Minibinder variants against a HAD-superfamily hydrolase

The target was a HAD-superfamily hydrolase, subfamily IA, variant 3, from Alteromonadales.

Target sequence: MNINTQLIIFDCDGVVIDSEVISAKVLIDKLALLGACIDMAFVQQHFLGCQFSTVADKVQRLLAITLPEQFEAEYRQQLLIEFEHNLTVTDGIKSILADLKVPYCIATSSSLPRTTRALEVVGLTDVFGSNVFTASEVKRGKPAPDLFLHAAKSMGIEPQHCLVIEDSFFGVSAAVAAKMQVIHYIGGGHIVDNVSDELHPVSQAYPEINVLSHWRHFNRLMPALCVDTEYKG

Starting binder: SARARLLQMMIDNFRIAIHEAGRKNPEKPAEYDEAMRRLNEIERKLNAARQSELPGVRDELYELTADVIFAFELDVGDLEEKLATPQ

The predicted pose of the binder on its target:
Amino acid sequence: MNINTQLIIFDCDGVVIDSEVISAKVLIDKLALLGACIDMAFVQQHFLGCQFSTVADKVQRLLAITLPEQFEAEYRQQLLIEFEHNLTVTDGIKSILADLKVPYCIATSSSLPRTTRALEVVGLTDVFGSNVFTASEVKRGKPAPDLFLHAAKSMGIEPQHCLVIEDSFFGVSAAVAAKMQVIHYIGGGHIVDNVSDELHPVSQAYPEINVLSHWRHFNRLMPALCVDTEYKG
Amino acid sequence: SARARLLQMMIDNFRIAIHEAGRKNPEKPAEYDEAMRRLNEIERKLNAARQSELPGVRDELYELTADVIFAFELDVGDLEEKLATPQ
């Protein structure tokens, strides 16, 4: 708790850009053409964060479908088209970025070319500038703290003064391992509304970590980090 | 406690994942043996841990997780699902 937050470190996919919903939709549509009808909840449960080879194995195991040889190439081609035409930011993020009083950056498991292009498409290139750090710059990815520690060091801020905003279990775990404050963001378009009383695994493991369901609630959660917040109720 | 029970469930799930990684990578027996040794050590610490020691056990488990992902080139999303979901 406490302390004076001097840097916000944003995960990118599912936090700044709503890229996971596009990836899921393309997969759902292409699988439907093969006779496999799945929904967003299925993708969220089984495929989120998986390499394509794992997705193909799971499709075979769970849906009894062997993907055609060209499926991956066609999926990736369609995904590029959809990113270029339909990629958006997560709802409300641009307003929050405009209101922040502290420096911020991106720390992402995605490649720099992919992240750079995504930020261009959504109009955030100048907002983040060169403050984009990727897993290729460190030895170990999440849940190791390496990426977040690298971002903090590059921005000149000690870990205890950093706030990480993450949507994934291993991303939250990486931030805790880095000894940083963390908010669990659940507002990405790929997240299906919870109709069960069961707690999210992140909330079970880290009951003291705040959950952010939409960017419009950020001012209430972190009023010291934003321009005057009283009129934004 | 609920925190200790969650860590035990995660250890149980991770043991299965390490066994699978070892089977798929028979050329890496030293990495498998070391991962299993470290996991067994973490489990012993969990069984002896007071509430105040649970964050340390958790931190060791996640450090091992990162090392195992690196050593066996595991799929992060797949492992995340396996560890965070009751089996």

All structures and binding outcomes here are computer predictions rather than measurements.

Trial 1. V76A was predicted to be neutral relative to the starting binder, which remained the reference (the best design so far). On binder helix 4, alanine still touched target F170 as valine had, so the extra methyl groups seemed dispensable. A backbone hydrogen bond between binder G77 and target G49 disappeared at no evident cost.

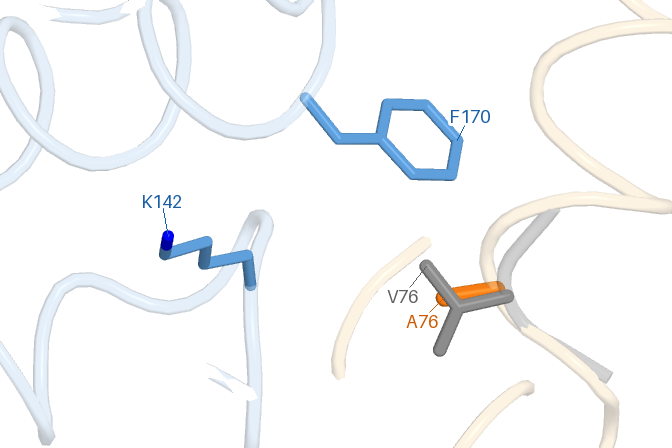
V76A beside target K142 and F170, with the old side chain in gray, the new one in orange and target residues in blue. Dashes in these pictures mark polar contacts in a single prediction; the discussion ignores those that don't recur across predictions.

Trial 2. D78Q was predicted to impair binding and was dropped. The helix 4 aspartate had rested against target T54 and formed a salt bridge with target K58. Losing the charge may have mattered, but the variant could not be placed reliably enough to tell.

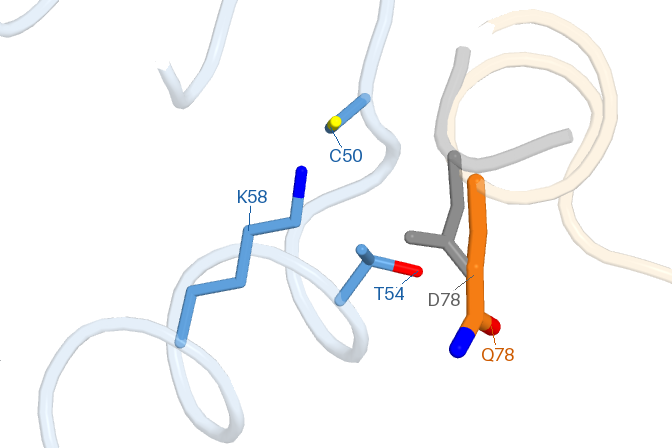
D78Q with target C50, T54 and K58.

Trial 3. D75Q was disfavored by the calculation, leaving the reference unchanged. From the loop before helix 4, the aspartate had nestled against target C50, Q51 and T54, hydrogen bonding to T54 and the Q51 backbone. The variant's binding geometry was uncertain; a longer, neutral side chain may have fitted this polar site less well.

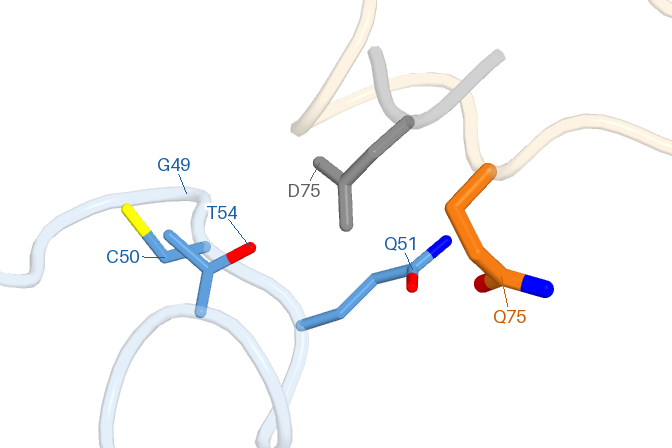
D75Q with target G49, C50, Q51 and T54.

Trial 4. A66L/E80N was expected to reduce affinity greatly and was discarded. Binder A66 on helix 3 had sat against target P143 and A144, while E80 on helix 4 had lain along target F169 and F170 and hydrogen bonded to their backbone. Leucine might have been too bulky, or asparagine too short, but no dependable complex emerged and neither mutation was tried alone.

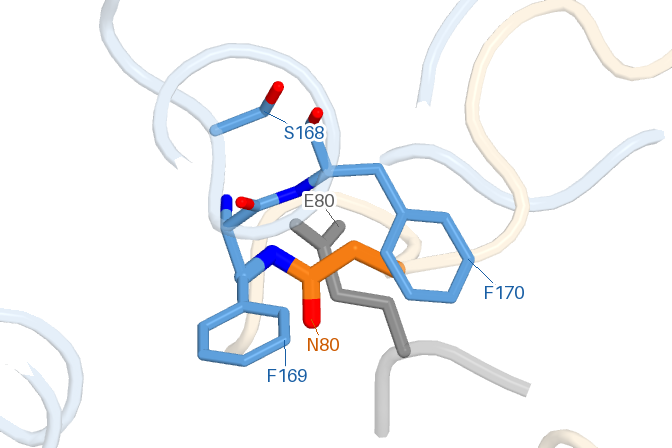
E80N with target S168, F169 and F170.

Trial 5. Y62H/L79F was predicted to be strongly deleterious, so the reference stood. Binder Y62 on helix 3 had contacted target F169, S173 and Y206, and L79 on helix 4 had met target F170. Either change could have disturbed packing on this aromatic surface, though the variant's placement was too uncertain to show how.

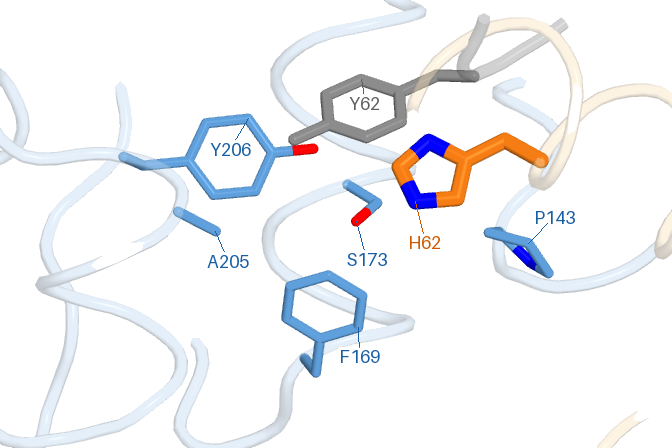
Y62H with target P143, F169, S173, A205 and Y206.

Trial 6. R3M was predicted to improve binding and became the reference. Arginine at this helix 1 position had made no consistent contact, whereas methionine lay against target A205 and P207. A flexible hydrophobic chain plausibly suited these small nonpolar residues, even though binder A84 lost touch with target P201.

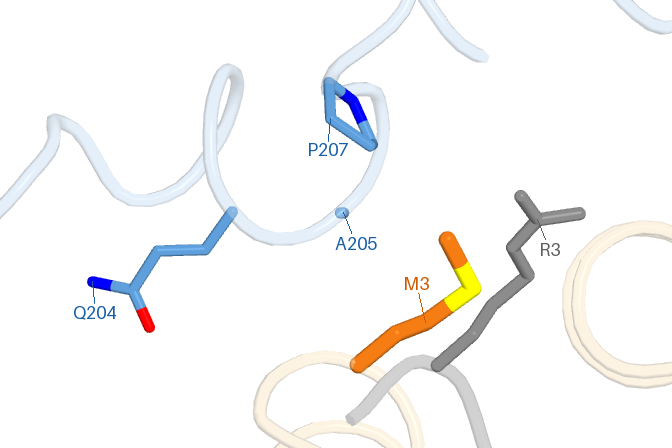
R3M with target Q204, A205 and P207.

Trial 7. D78E was expected to give a weaker binder and was not kept. In the current reference, the aspartate leaned on target T54; glutamate instead contacted and hydrogen bonded to target Q51. Since glutamate kept the charge and glutamine had also been disfavored, aspartate's shorter reach seemed to matter.

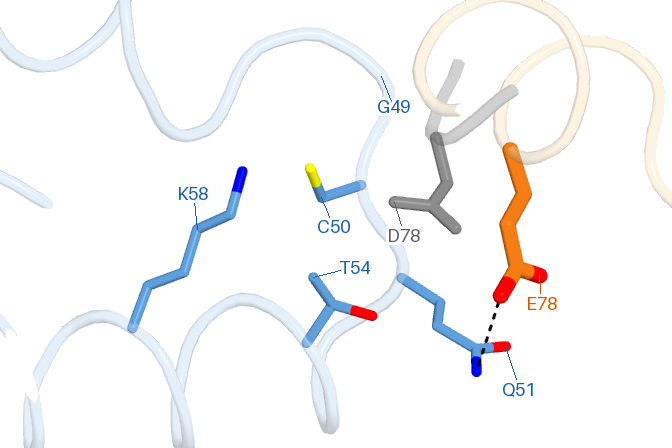
D78E with target G49, C50, Q51, T54 and K58.

Trial 8. I69T was predicted to impair binding severely and was rejected. The helix 3 isoleucine had packed against target F170. The variant had no trustworthy bound arrangement, but a smaller, polar threonine would probably cover that ring poorly.

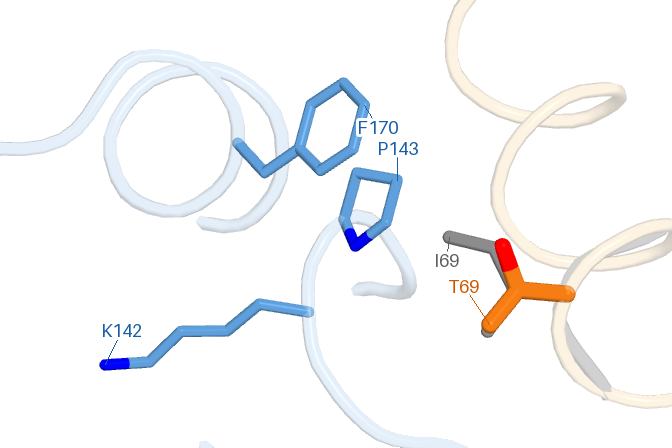
I69T, laid onto the earlier design's pose, with target K142, P143 and F170.

Trial 9. G77A was predicted to leave binding about the same and was not carried forward. The helix 4 glycine had only grazed target G49, while alanine settled against target G49 and C50. There appeared to be room for a methyl group, but little reward for adding it.

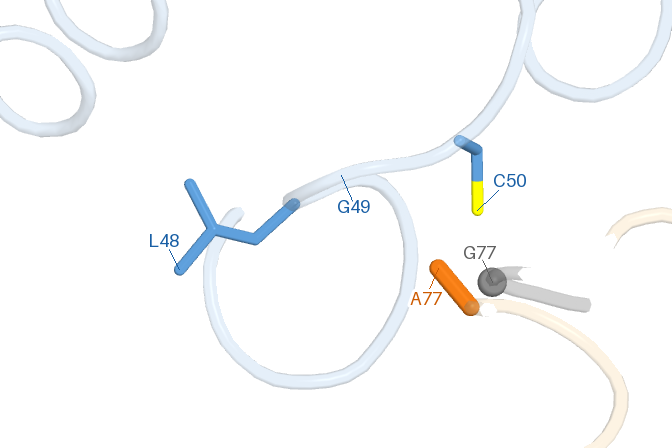
G77A with target L48, G49 and C50.

Trial 10. V76A/A84L was expected to enhance affinity greatly, and both mutations entered the reference. Binder position 76 stayed on target F170. On helix 4, A84 had touched target F169; leucine kept that contact and reached target P201, which binder L6 now met too. Binder M3 and A66 lost contact with target P207 and P143, respectively, and binder R58 lost a salt bridge to target E208. Because V76A alone had been neutral, fuller hydrophobic packing by L84 was the likelier cause, although that earlier test lacked R3M.

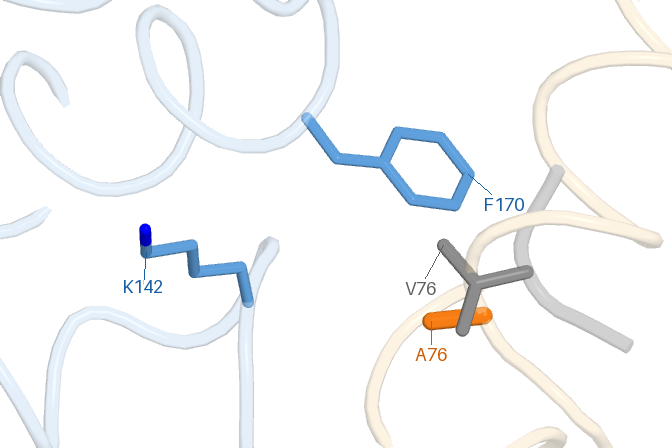
V76A with target K142 and F170.

Trial 11. Y62V was favored by the calculation and was adopted. Valine gave up tyrosine's contacts with target F169 and Y206, kept S173 and picked up P143. Binder A66 regained target P143, and binder E81 gained a hydrogen bond to target T54, while binder D78 let go of T54 and the target Q51 backbone. A compact nonpolar side chain may have let helix 3 sit better against the proline.

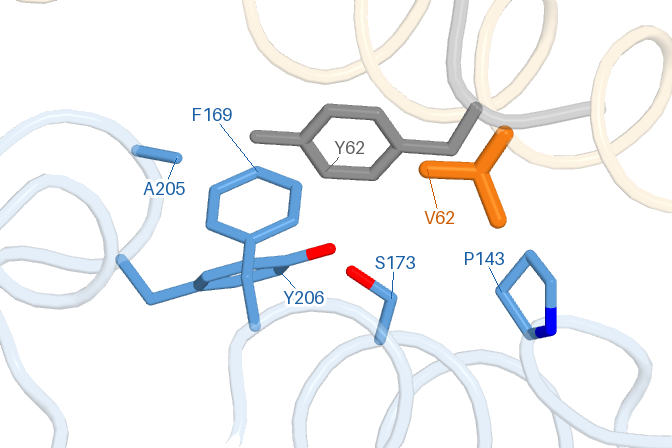
Y62V with target P143, F169, S173, A205 and Y206.

Trial 12. E80T/E81G was expected to make a far weaker binder and was set aside. Binder E80 had packed against target F169 and F170 and hydrogen bonded to the F169 backbone; threonine instead touched target K142 and made a backbone hydrogen bond to target S168. Binder E81 had contacted target C50 and hydrogen bonded to target T54 and the Q51 backbone, whereas glycine merely brushed the surface. The binder shifted: its L79 reached target Q51, its L6 left target F169, and its I69 and A76 left target F170. Lost hydrogen bonds or a less stable helix 4 could have contributed, but the mutations' effects could not be separated.

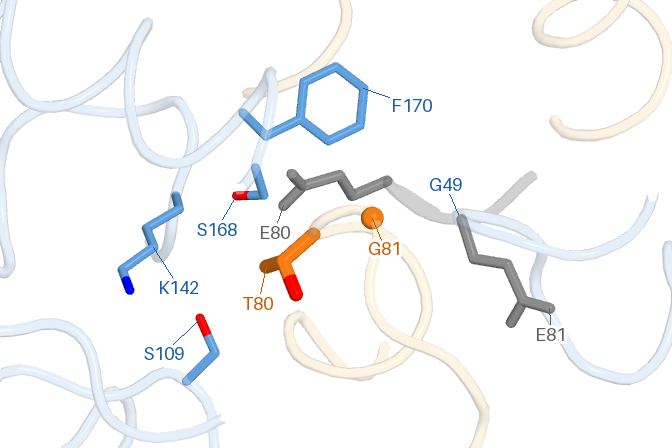
E80T/E81G, with the old binder laid onto the new pose, beside target G49, S109, K142, S168 and F170.

Trial 13. M3E/E81H was predicted to be beneficial, and the pair joined the reference. Binder E3 touched target A205 as methionine had. Binder H81 stayed on target C50, added packing against H46, and exchanged glutamate's hydrogen bonds for ones to target K58 and the backbone of Q45 and H46. Binder D78 recovered its hydrogen bonds to target T54 and the Q51 backbone. Histidine may have freed that site for D78, although neither mutation was isolated.

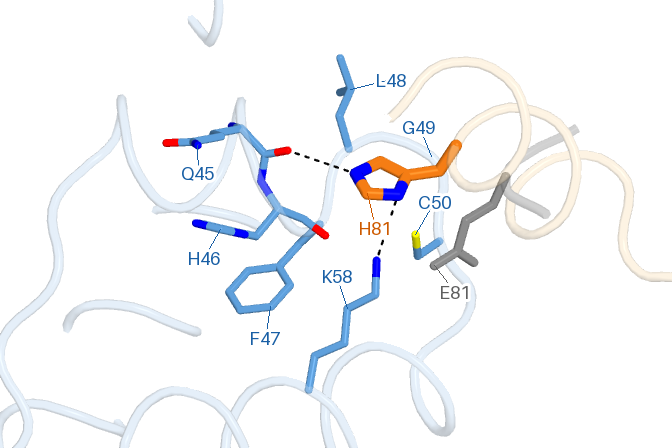
E81H with target Q45, H46, F47, L48, G49, C50 and K58.

Trial 14. L84Y was expected to reduce affinity, so leucine stayed. Both side chains contacted target F169 and P201, so the local contacts did not explain the result. Elsewhere, binder E3 left target A205 and binder D78 lost its hydrogen bonds to target Q51, while binder D75 engaged target C50, Q51 and T54. The larger ring may have nudged the binder into a poorer fit.

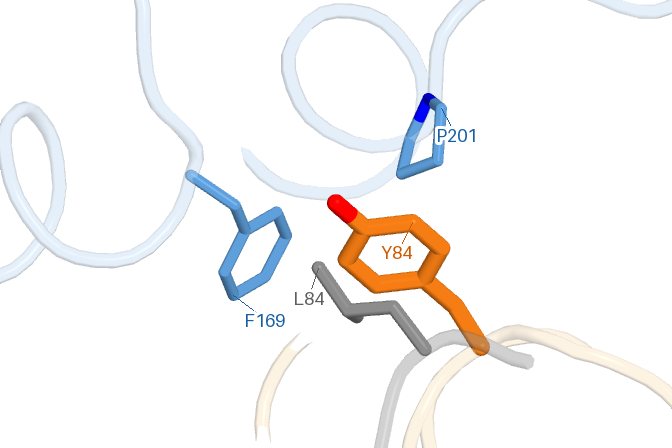
L84Y with target F169 and P201.

Trial 15. V62I was predicted to be neutral, and valine was retained. Isoleucine contacted target P143 and S173 just as valine had, suggesting that either branched aliphatic side chain suited the site.

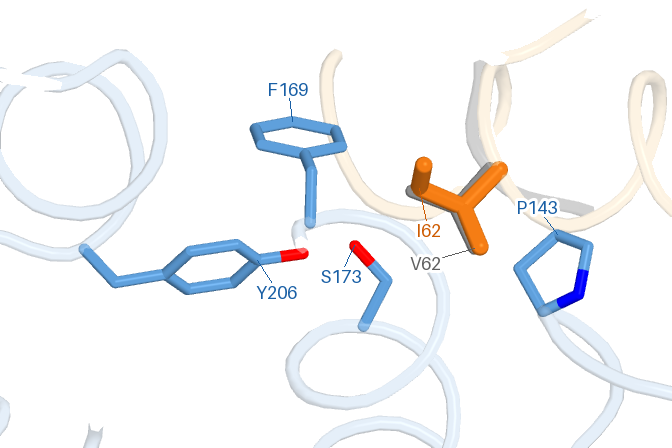
V62I with target P143, F169, S173 and Y206.

The best design overall came from trial 13. It differed from the start by R3E/Y62V/V76A/E81H/A84L, had a confidently modelled interface, and was expected to be a far stronger binder.

Final binder: SAEARLLQMMIDNFRIAIHEAGRKNPEKPAEYDEAMRRLNEIERKLNAARQSELPGVRDELVELTADVIFAFELDAGDLEHKLLTPQ

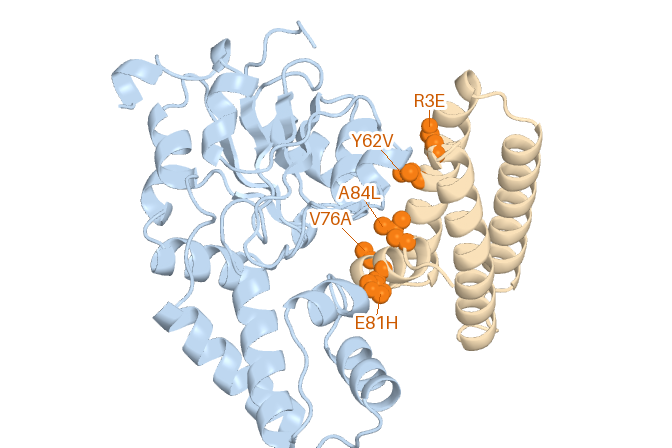
The final complex, with the target in pale blue, the binder in pale orange and side chains that differ from the start as orange spheres.

Overall, the predictions favored largely nonpolar coverage of target F169 and F170, supplied by binder M10, T65, I69, A76, L79, L83 and L84, with binder E80 hydrogen bonding to the backbone there. They preferred leucine over tyrosine at binder position 84, and valine or isoleucine over tyrosine at 62, facing target P143. Alanine sufficed at 76. At 3, methionine and glutamate both reached target A205, though only methionine was tested alone.

On the polar side, the calculation favored a short aspartate at binder 75 and 78, near target Q51 and T54. The best design also placed its H81 against target H46 and paired its E63 and D67 with target R140. The predictions argued against glutamine at 75, glutamine or glutamate at 78, and especially threonine at 69. A66L/E80N, Y62H/L79F and E80T/E81G were strongly disfavored as pairs, making it prudent to keep binder A66, L79 and E80, although their individual contributions remained untested.